Biochemist: The target is a GreA/GreB family elongation factor from a Peptococcaceae bacterium: MKKLSISIHAFESILESLVKLEEERDLILEYYVDPNDRARISQLIEKYIETIDLFLGIVEREDTWDKKLPLVTLDCEVEVEDILTQVRQKLRLVNATDEIKHGDVSIFSAPGNALLLKKTGSIVELELPAGKKKYRITGINAII

The starting nanobody, numbered sequentially along its chain, is: EVQLVESGGGLVQAGGSLRLSCVASGISIRNSQMAWYRQPPGNERDWVATILLKSTDYADSVKGRFTVSRDNAKNTLYLQMNSLEPEDTATYYCWDNDYEIWGQGTLVTVSS

Computed backbone of the complex, before any changes:
């Protein structure tokens, strides 16, 4: 089995985002009044926490400046490529409570949910302001 | 039926103000990641402003002049436009990223 590794800085970034999400879980859920929405959001958060806890438990930490990640996490930058046009763009996955910037995608939105926890090379269908298209994930980087 | 409907556009002289509304029906926009775009005549649709909860971001060309806000009780997104310039002439659209829908647009014309 190959050893999984990420930089110490990427590990700390993922851990910080995970802890913040855990601390804010109840606050986030209070924003969703409809029980079906609340259940969906709760299940998304629970799945994310479980997956990232397992990942952080098996990954080795390296003393490097590499930002590369093996999967899409909260507070990461994802590069996607339109499979038809090969045009590339970068998206930052954010929590609903984060400071929003143009180009950011909330993990609770349809496109954010489609990207979250995916690996490099995955093909996903996203509907962005430019329209509904298929994209390949070509890069995943921690934001340090 | 799910839809976003913009209103409040019209003709205004340079230096004037307008407030656009985007009323949602069939969905709740409460906490949606939403944005305003505009399409000047004969040009492509340009990003204007984004809102998620209390956080906002603006295109450089409108910073300090435009303010995006949301009234959850009325299920309405607003764009307050001050110090309007002829270059702000465009059809303005609201976009809901969570539900992946556009409004129909409202025309703003700023005369010199």
């Amino acid at each position: 089995m190959k050893k999984l590794s990420i930089s110490i800085h990427a590990f700390e970034s993922i851990l910080e985002s995970l802890v913040k999400l855990e601390e804010e879980r109840d606050l986030i859920l209070e924003y969703y009044v409809d029980p079906n929405d609340r259940a969906r959001i709760s299940q998304l958060i629970e799945k994310y926490i479980e997956t990232i806890d397992l990942f952080l438990g098996i990954v080795e930490r390296e003393d490097t400046w590499d930002k590369k990640l093996p999967l899409v996490t909260l507070d990461c930058e994802v590069e996607v490529e339109d499979i038809l046009t090969q045009v590339r763009q970068k998206l930052r996955l954010v929590n609903a409570t984060d400071e929003i910037k143009h180009g950011d995608v909330s993990i609770f939105s349809a496109p954010g949910n489609a990207l979250l926890l995916k690996k490099t090379g995955s093909i996903v269908e996203l509907e962005l302001p430019a329209g509904k298209k298929k994209y390949r994930i070509t890069g995943i980087n921690a934001i340090i | 039926e799910v839809q976003l409907v913009e209103s409040g556009g019209g003709l205004v002289q340079a230096g004037g103000s307008l407030r656009l509304s985007c009323v949602a029906s069939g969905i709740s926009i409460r906490n949606s990641q939403m944005a305003w775009y505009r399409q000047p005549p004969g040009n492509e649709r340009d990003w204007v402003a984004t809102i998620l909860l209390k956080s906002t971001d603006y295109a450089d060309s409108v910073k300090g002049r435009f303010t995006v806000s949301r009234d959850n009780a009325k299920n309405t997104l607003y764009l307050q436009m001050n110090s309007l310039e002829p270059e702000d002439t465009a059809t303005y659209y609201c976009w809901d990223n969570d539900y992946e829908i556009w409004g129909q647009g409202t025309l703003v014309t700023v005369s010199s």

Structural biologist: Every structure and outcome here is computed from a model of the interface, not measured.

Biochemist: In CDR1, binder Asn31 packs on target Tyr31 and hydrogen-bonds to its backbone. How do you rate N31V?

Structural biologist: Most likely neutral for predicted binding, so Asn31 stays. Valine loses the hydrogen bond but lies against target Tyr31 and Tyr32, which may compensate.

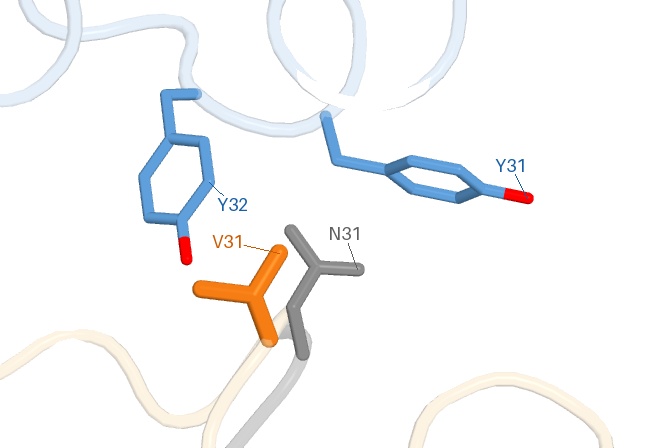
N31V beside target Tyr31 and Tyr32, with the old side chain gray, the new one orange and the target blue. Dashes in these pictures mark polar contacts in a single prediction; the discussion ignores those that don't recur across predictions.

Biochemist: Binder Leu53 in CDR2 contacts target Tyr31, Ala96 and Thr97, while Asn97 in CDR3 grazes target Val105, Ser109 and Pro111. Would you expect L53F+N97L to help?

Structural biologist: Yes, it should help, and it becomes the best design so far. Phe53 trades target Thr97 for Tyr32, and Leu97 settles against the residues asparagine only grazed. Better nonpolar packing is plausible, though neither substitution is isolated.

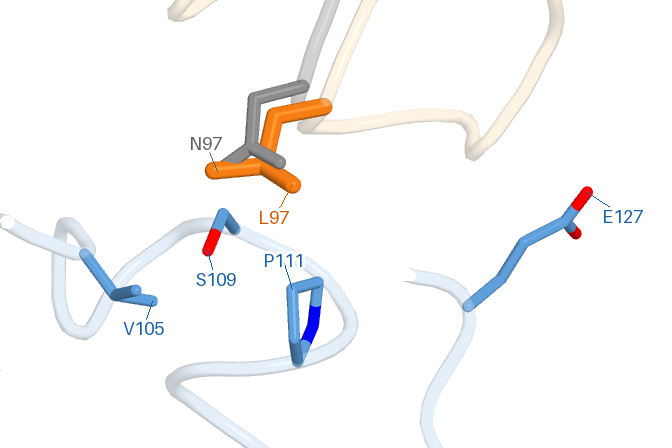
N97L with target Val105, Ser109, Pro111 and Glu127.

Biochemist: Binder Asn31 holds target Tyr31 and Tyr32, Thr56 brushes target Ile100, Leu97 has that new packing, and Asp98 meets target Ser109 and Ala110. Does N31D+T56A+L97W+D98G bind less or more avidly?

Structural biologist: Less avidly, by prediction, so it is dropped. Trp97 reaches target Leu128 and Pro129, but Asp31 lacks asparagine's hydrogen bond and Gly98 leaves target Ser109. Those losses may outweigh the gain.

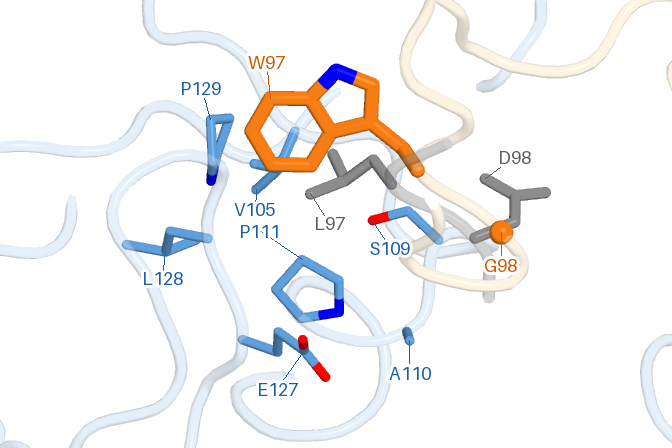
L97W+D98G with target Val105, Ser109, Ala110, Pro111, Leu128 and Pro129.

Biochemist: Binder Tyr99 in CDR3 hardly reaches target Asp37. Does Y99N improve affinity?

Structural biologist: Yes, predicted affinity improves, and Asn99 is kept. It makes no lasting target contact, and some packing elsewhere disappears, so the contacts don't explain this.

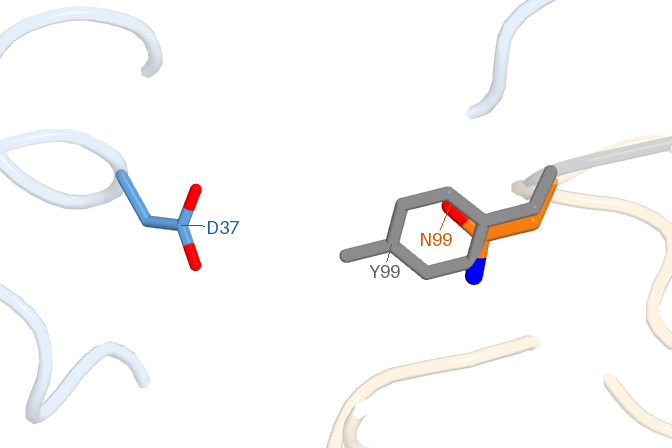
Y99N near target Asp37.

Biochemist: Binder Thr50 in CDR2 rests on target Ile100. Before I order T50R, does it hurt binding?

Structural biologist: Yes, predicted binding suffers badly, so Thr50 stays. No reliable pose emerges. Arginine may be too long here, and it would bring positive charge near target Lys101.

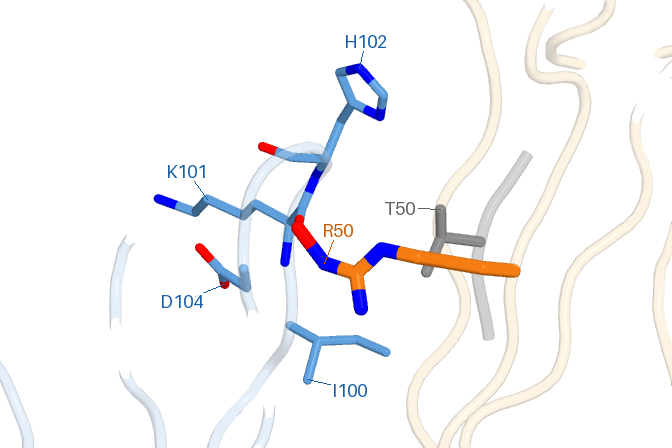
T50R with target Ile100, Lys101, His102 and Asp104.

Biochemist: Binder Phe53 now leans on target Tyr31 and Ala96. Is F53I likely to make it stickier?

Structural biologist: Yes, it is predicted to be stickier, and it carries forward. Isoleucine keeps both partners, while binder Lys54 gains target Tyr31 and Thr97, and Ser55 bonds to target Asp98's backbone. A smaller residue may seat CDR2 better, though binder Leu97 loses some packing.

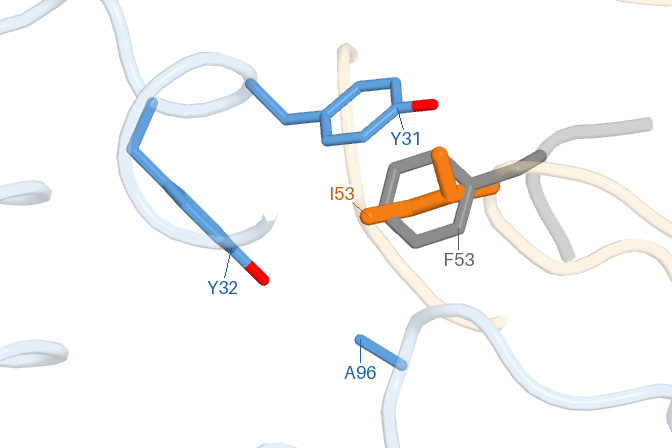
F53I with target Tyr31, Tyr32 and Ala96.

Biochemist: Next door, binder Leu52 touches target Ala96 and Ile100. Your rating for L52V?

Structural biologist: Harmful in the model, so leucine stays. Valine keeps both partners, but binder Lys54 loses its new contacts. Branching close to the backbone may shift the loop unfavorably.

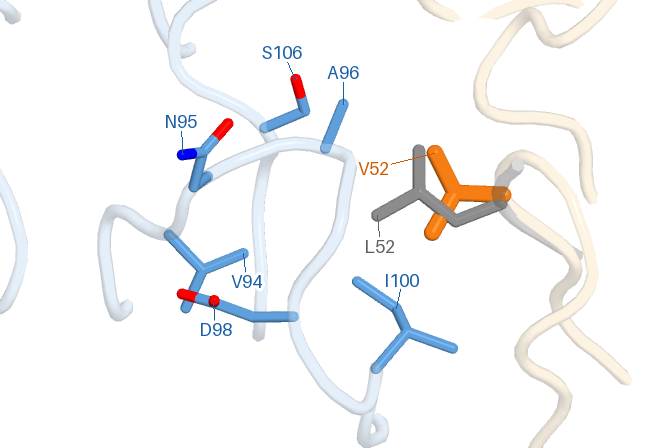
L52V among target Val94, Ala96, Ile100 and Ser106.

Biochemist: Binder Arg30 contacts target Val33, Asn31 holds target Tyr31 and Tyr32, Ser32 has no steady partner, and Asp98 meets target Ser109. Should R30G+N31G+S32D+D98N help engagement?

Structural biologist: Yes, it is expected to, and this is now the best design so far. Gly31, Asp32 and Asn98 all hydrogen-bond to target Tyr32, and binder Ile53 gains a backbone bond to target Ala96. The glycines may let CDR1 fit around that tyrosine, but the credit belongs to the group.

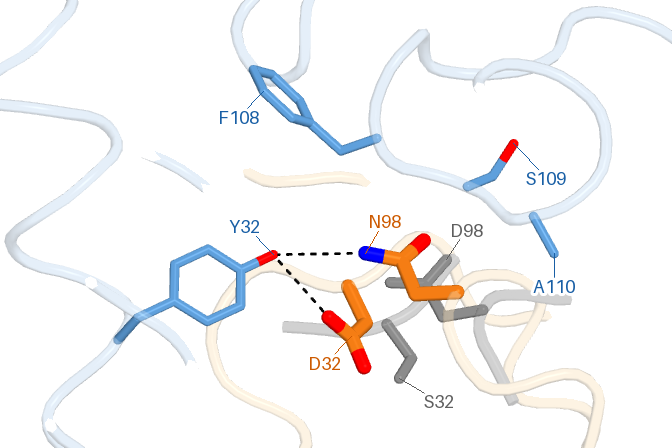
S32D+D98N with target Tyr32, Phe108, Ser109 and Ala110.

Biochemist: Binder Ile53 has that backbone bond and packs on target Tyr31 and Ala96. Is I53L more or less avid?

Structural biologist: About equally avid in the prediction, so isoleucine remains. Leucine loses the bond but adds target Thr97. Either aliphatic shape seems acceptable.

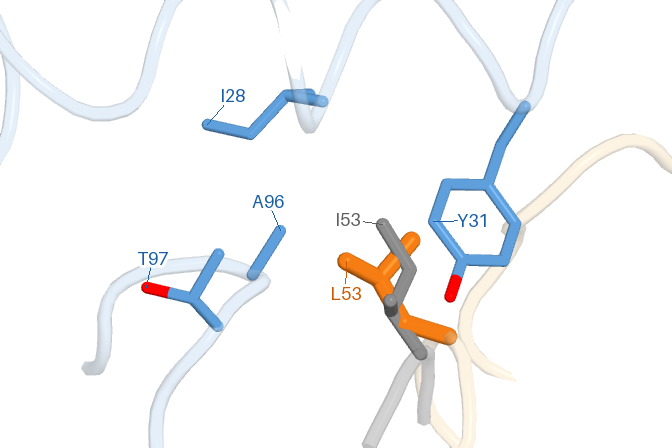
I53L with target Ile28, Tyr31, Ala96 and Thr97.

Biochemist: Binder Leu52 still touches target Ala96 and Ile100, and Trp95 in CDR3 covers target Glu127, Leu128 and Pro129. Could you tell me whether L52F+W95V improves affinity?

Structural biologist: No, predicted affinity drops sharply, and both are discarded. Phe52 adds target Val94, Asn95 and Ser106, but binder Gln33 loses its hold on Ser106, and Val95 has no steady contact. Crowding, the missing tryptophan surface, or both could be responsible.

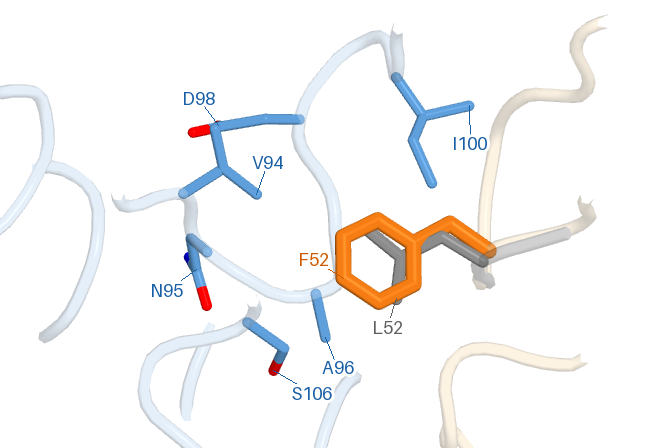
L52F among target Val94, Asn95, Ala96, Ile100 and Ser106.

Biochemist: Binder Ser28 skims target Asp34 and Asp37, Leu52 is as before, and Glu100 contacts target Ala110 and the like-charged Glu127. Would S28T+L52N+E100G hurt binding?

Structural biologist: No, it is predicted to help, and all three are kept. Asn52 retains leucine's packing and hydrogen-bonds to the backbone of target Ala96 and Asp98. Gly100 removes a likely repulsion, while Thr28 remains peripheral. The new bonds and the charge relief could both contribute.

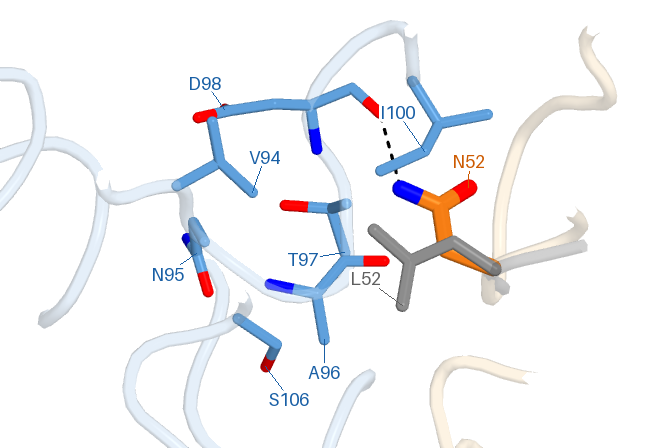
L52N with target Ala96, Thr97, Asp98 and Ile100.

Biochemist: Binder Gly30 only brushes target Tyr31 and Tyr32. Would G30S be stickier?

Structural biologist: Predicted binding is essentially unchanged, so glycine stays. Serine bonds to the backbone of target Tyr31 and Val33, but binder Asp32 lets go of target Tyr32, apparently an even trade.

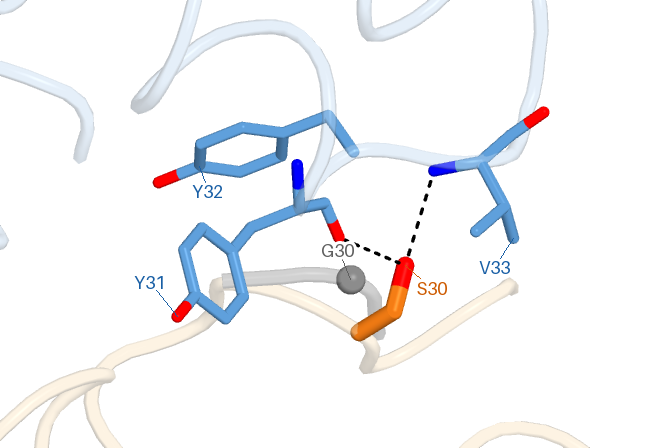
G30S with target Tyr31, Tyr32 and Val33.

Biochemist: Binder Gln33 bonds to the backbone of target Asp104 and Ser106, Thr50 now just grazes target Ile100 and His102, and Asp57 bonds to that histidine's backbone. How would you rate Q33K+T50L+D57E?

Structural biologist: Very harmful, by prediction, and it is set aside. The model finds no convincing pose. Larger side chains may disrupt closely spaced hydrogen bonds, but I can't single one out.

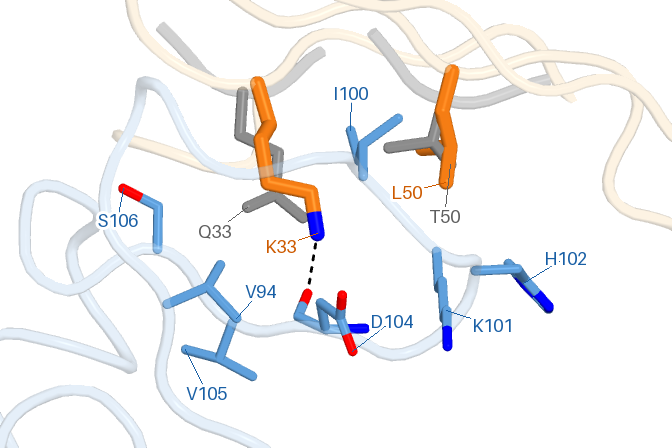
Q33K+T50L with target Ile100, His102, Asp104 and Ser106.

Biochemist: Binder Gly30 and Gly31 sit by target Tyr32, which Gly31 hydrogen-bonds. Ser55 bonds to the backbone of target Asp98 and Ile100, and Gly100 grazes target Glu127. Do you expect G30N+G31D+S55T+G100Q to help?

Structural biologist: No, it should hinder engagement, so it isn't kept. Gln100 gains a bond to target Glu127's backbone, but binder residues 31 and 32 lose theirs to target Tyr32, and Thr55 loses the one to Asp98. The losses probably dominate.

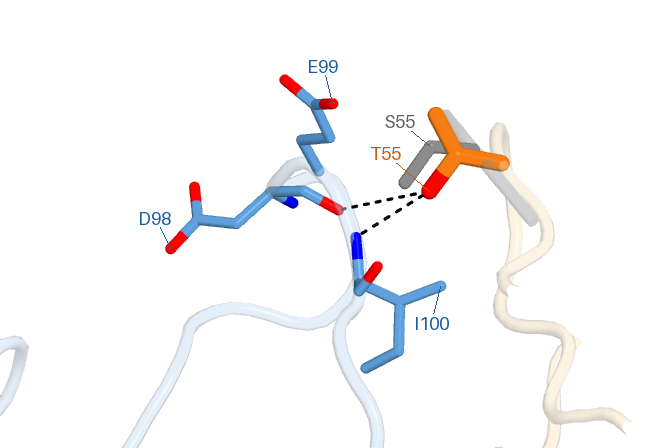
S55T with target Asp98, Glu99 and Ile100.

Biochemist: Binder Asn52 and Ser55 bond to the target backbone between Ala96 and Ile100, and Thr56 brushes target Ile100. Is N52F+S55V+T56V less or more avid?

Structural biologist: Far less avid in the model, so it is dropped. Phe52 touches more of the target, out to Phe108, but neither it nor Val55 can make the former side-chain hydrogen bonds. Binder Ile53 also loses its bond to target Ala96. Extra nonpolar contact seems a poor replacement.

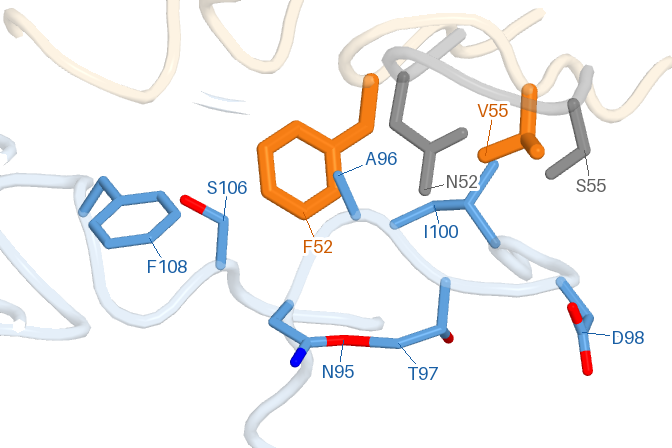
N52F+S55V with target Ala96, Asp98, Ile100 and Phe108.

Biochemist: Which design is best overall?

Structural biologist: The one from the S28T+L52N+E100G trial, with a confidently modelled interface and far better predicted binding than the start: EVQLVESGGGLVQAGGSLRLSCVASGITIGGDQMAWYRQPPGNERDWVATINIKSTDYADSVKGRFTVSRDNAKNTLYLQMNSLEPEDTATYYCWDLNNGIWGQGTLVTVSS

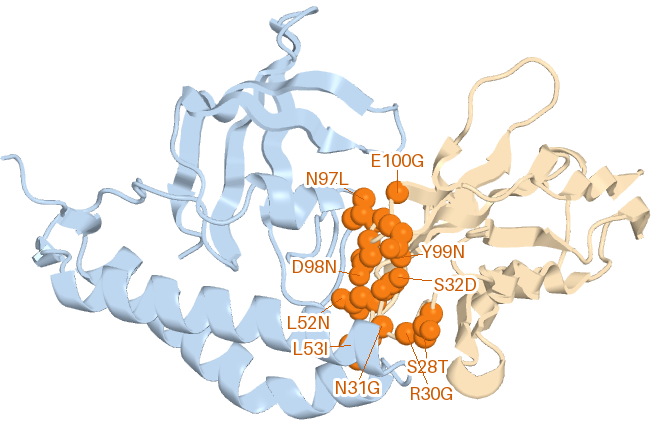
The final complex, with the target pale blue, the binder pale orange and side chains differing from the start as orange spheres.

Biochemist: What does this target want from a binder?

Structural biologist: The predictions favor compact polar side chains that hydrogen-bond to the target backbone from Ala96 to Ser106, supplied by binder Gln33, Asn52, Ser55 and Asp57. Binder Gly31 and Asp32 hold target Tyr32.

Nonpolar packing is favored around those bonds: isoleucine or leucine at binder position 53 against target Tyr31 and Ala96, Leu97 against target Val105 and Pro111, and Trp95 over target Glu127 to Pro129. Framework Tyr37 and Trp102 also meet target Pro129, and Trp47 meets target His102.

The predictions argue against arginine at binder position 50 and valine at 52. More tentatively, since these changed only in groups, they disfavor phenylalanine at 52, replacing Ser55 or Trp95, and an acid at 100 beside target Glu127.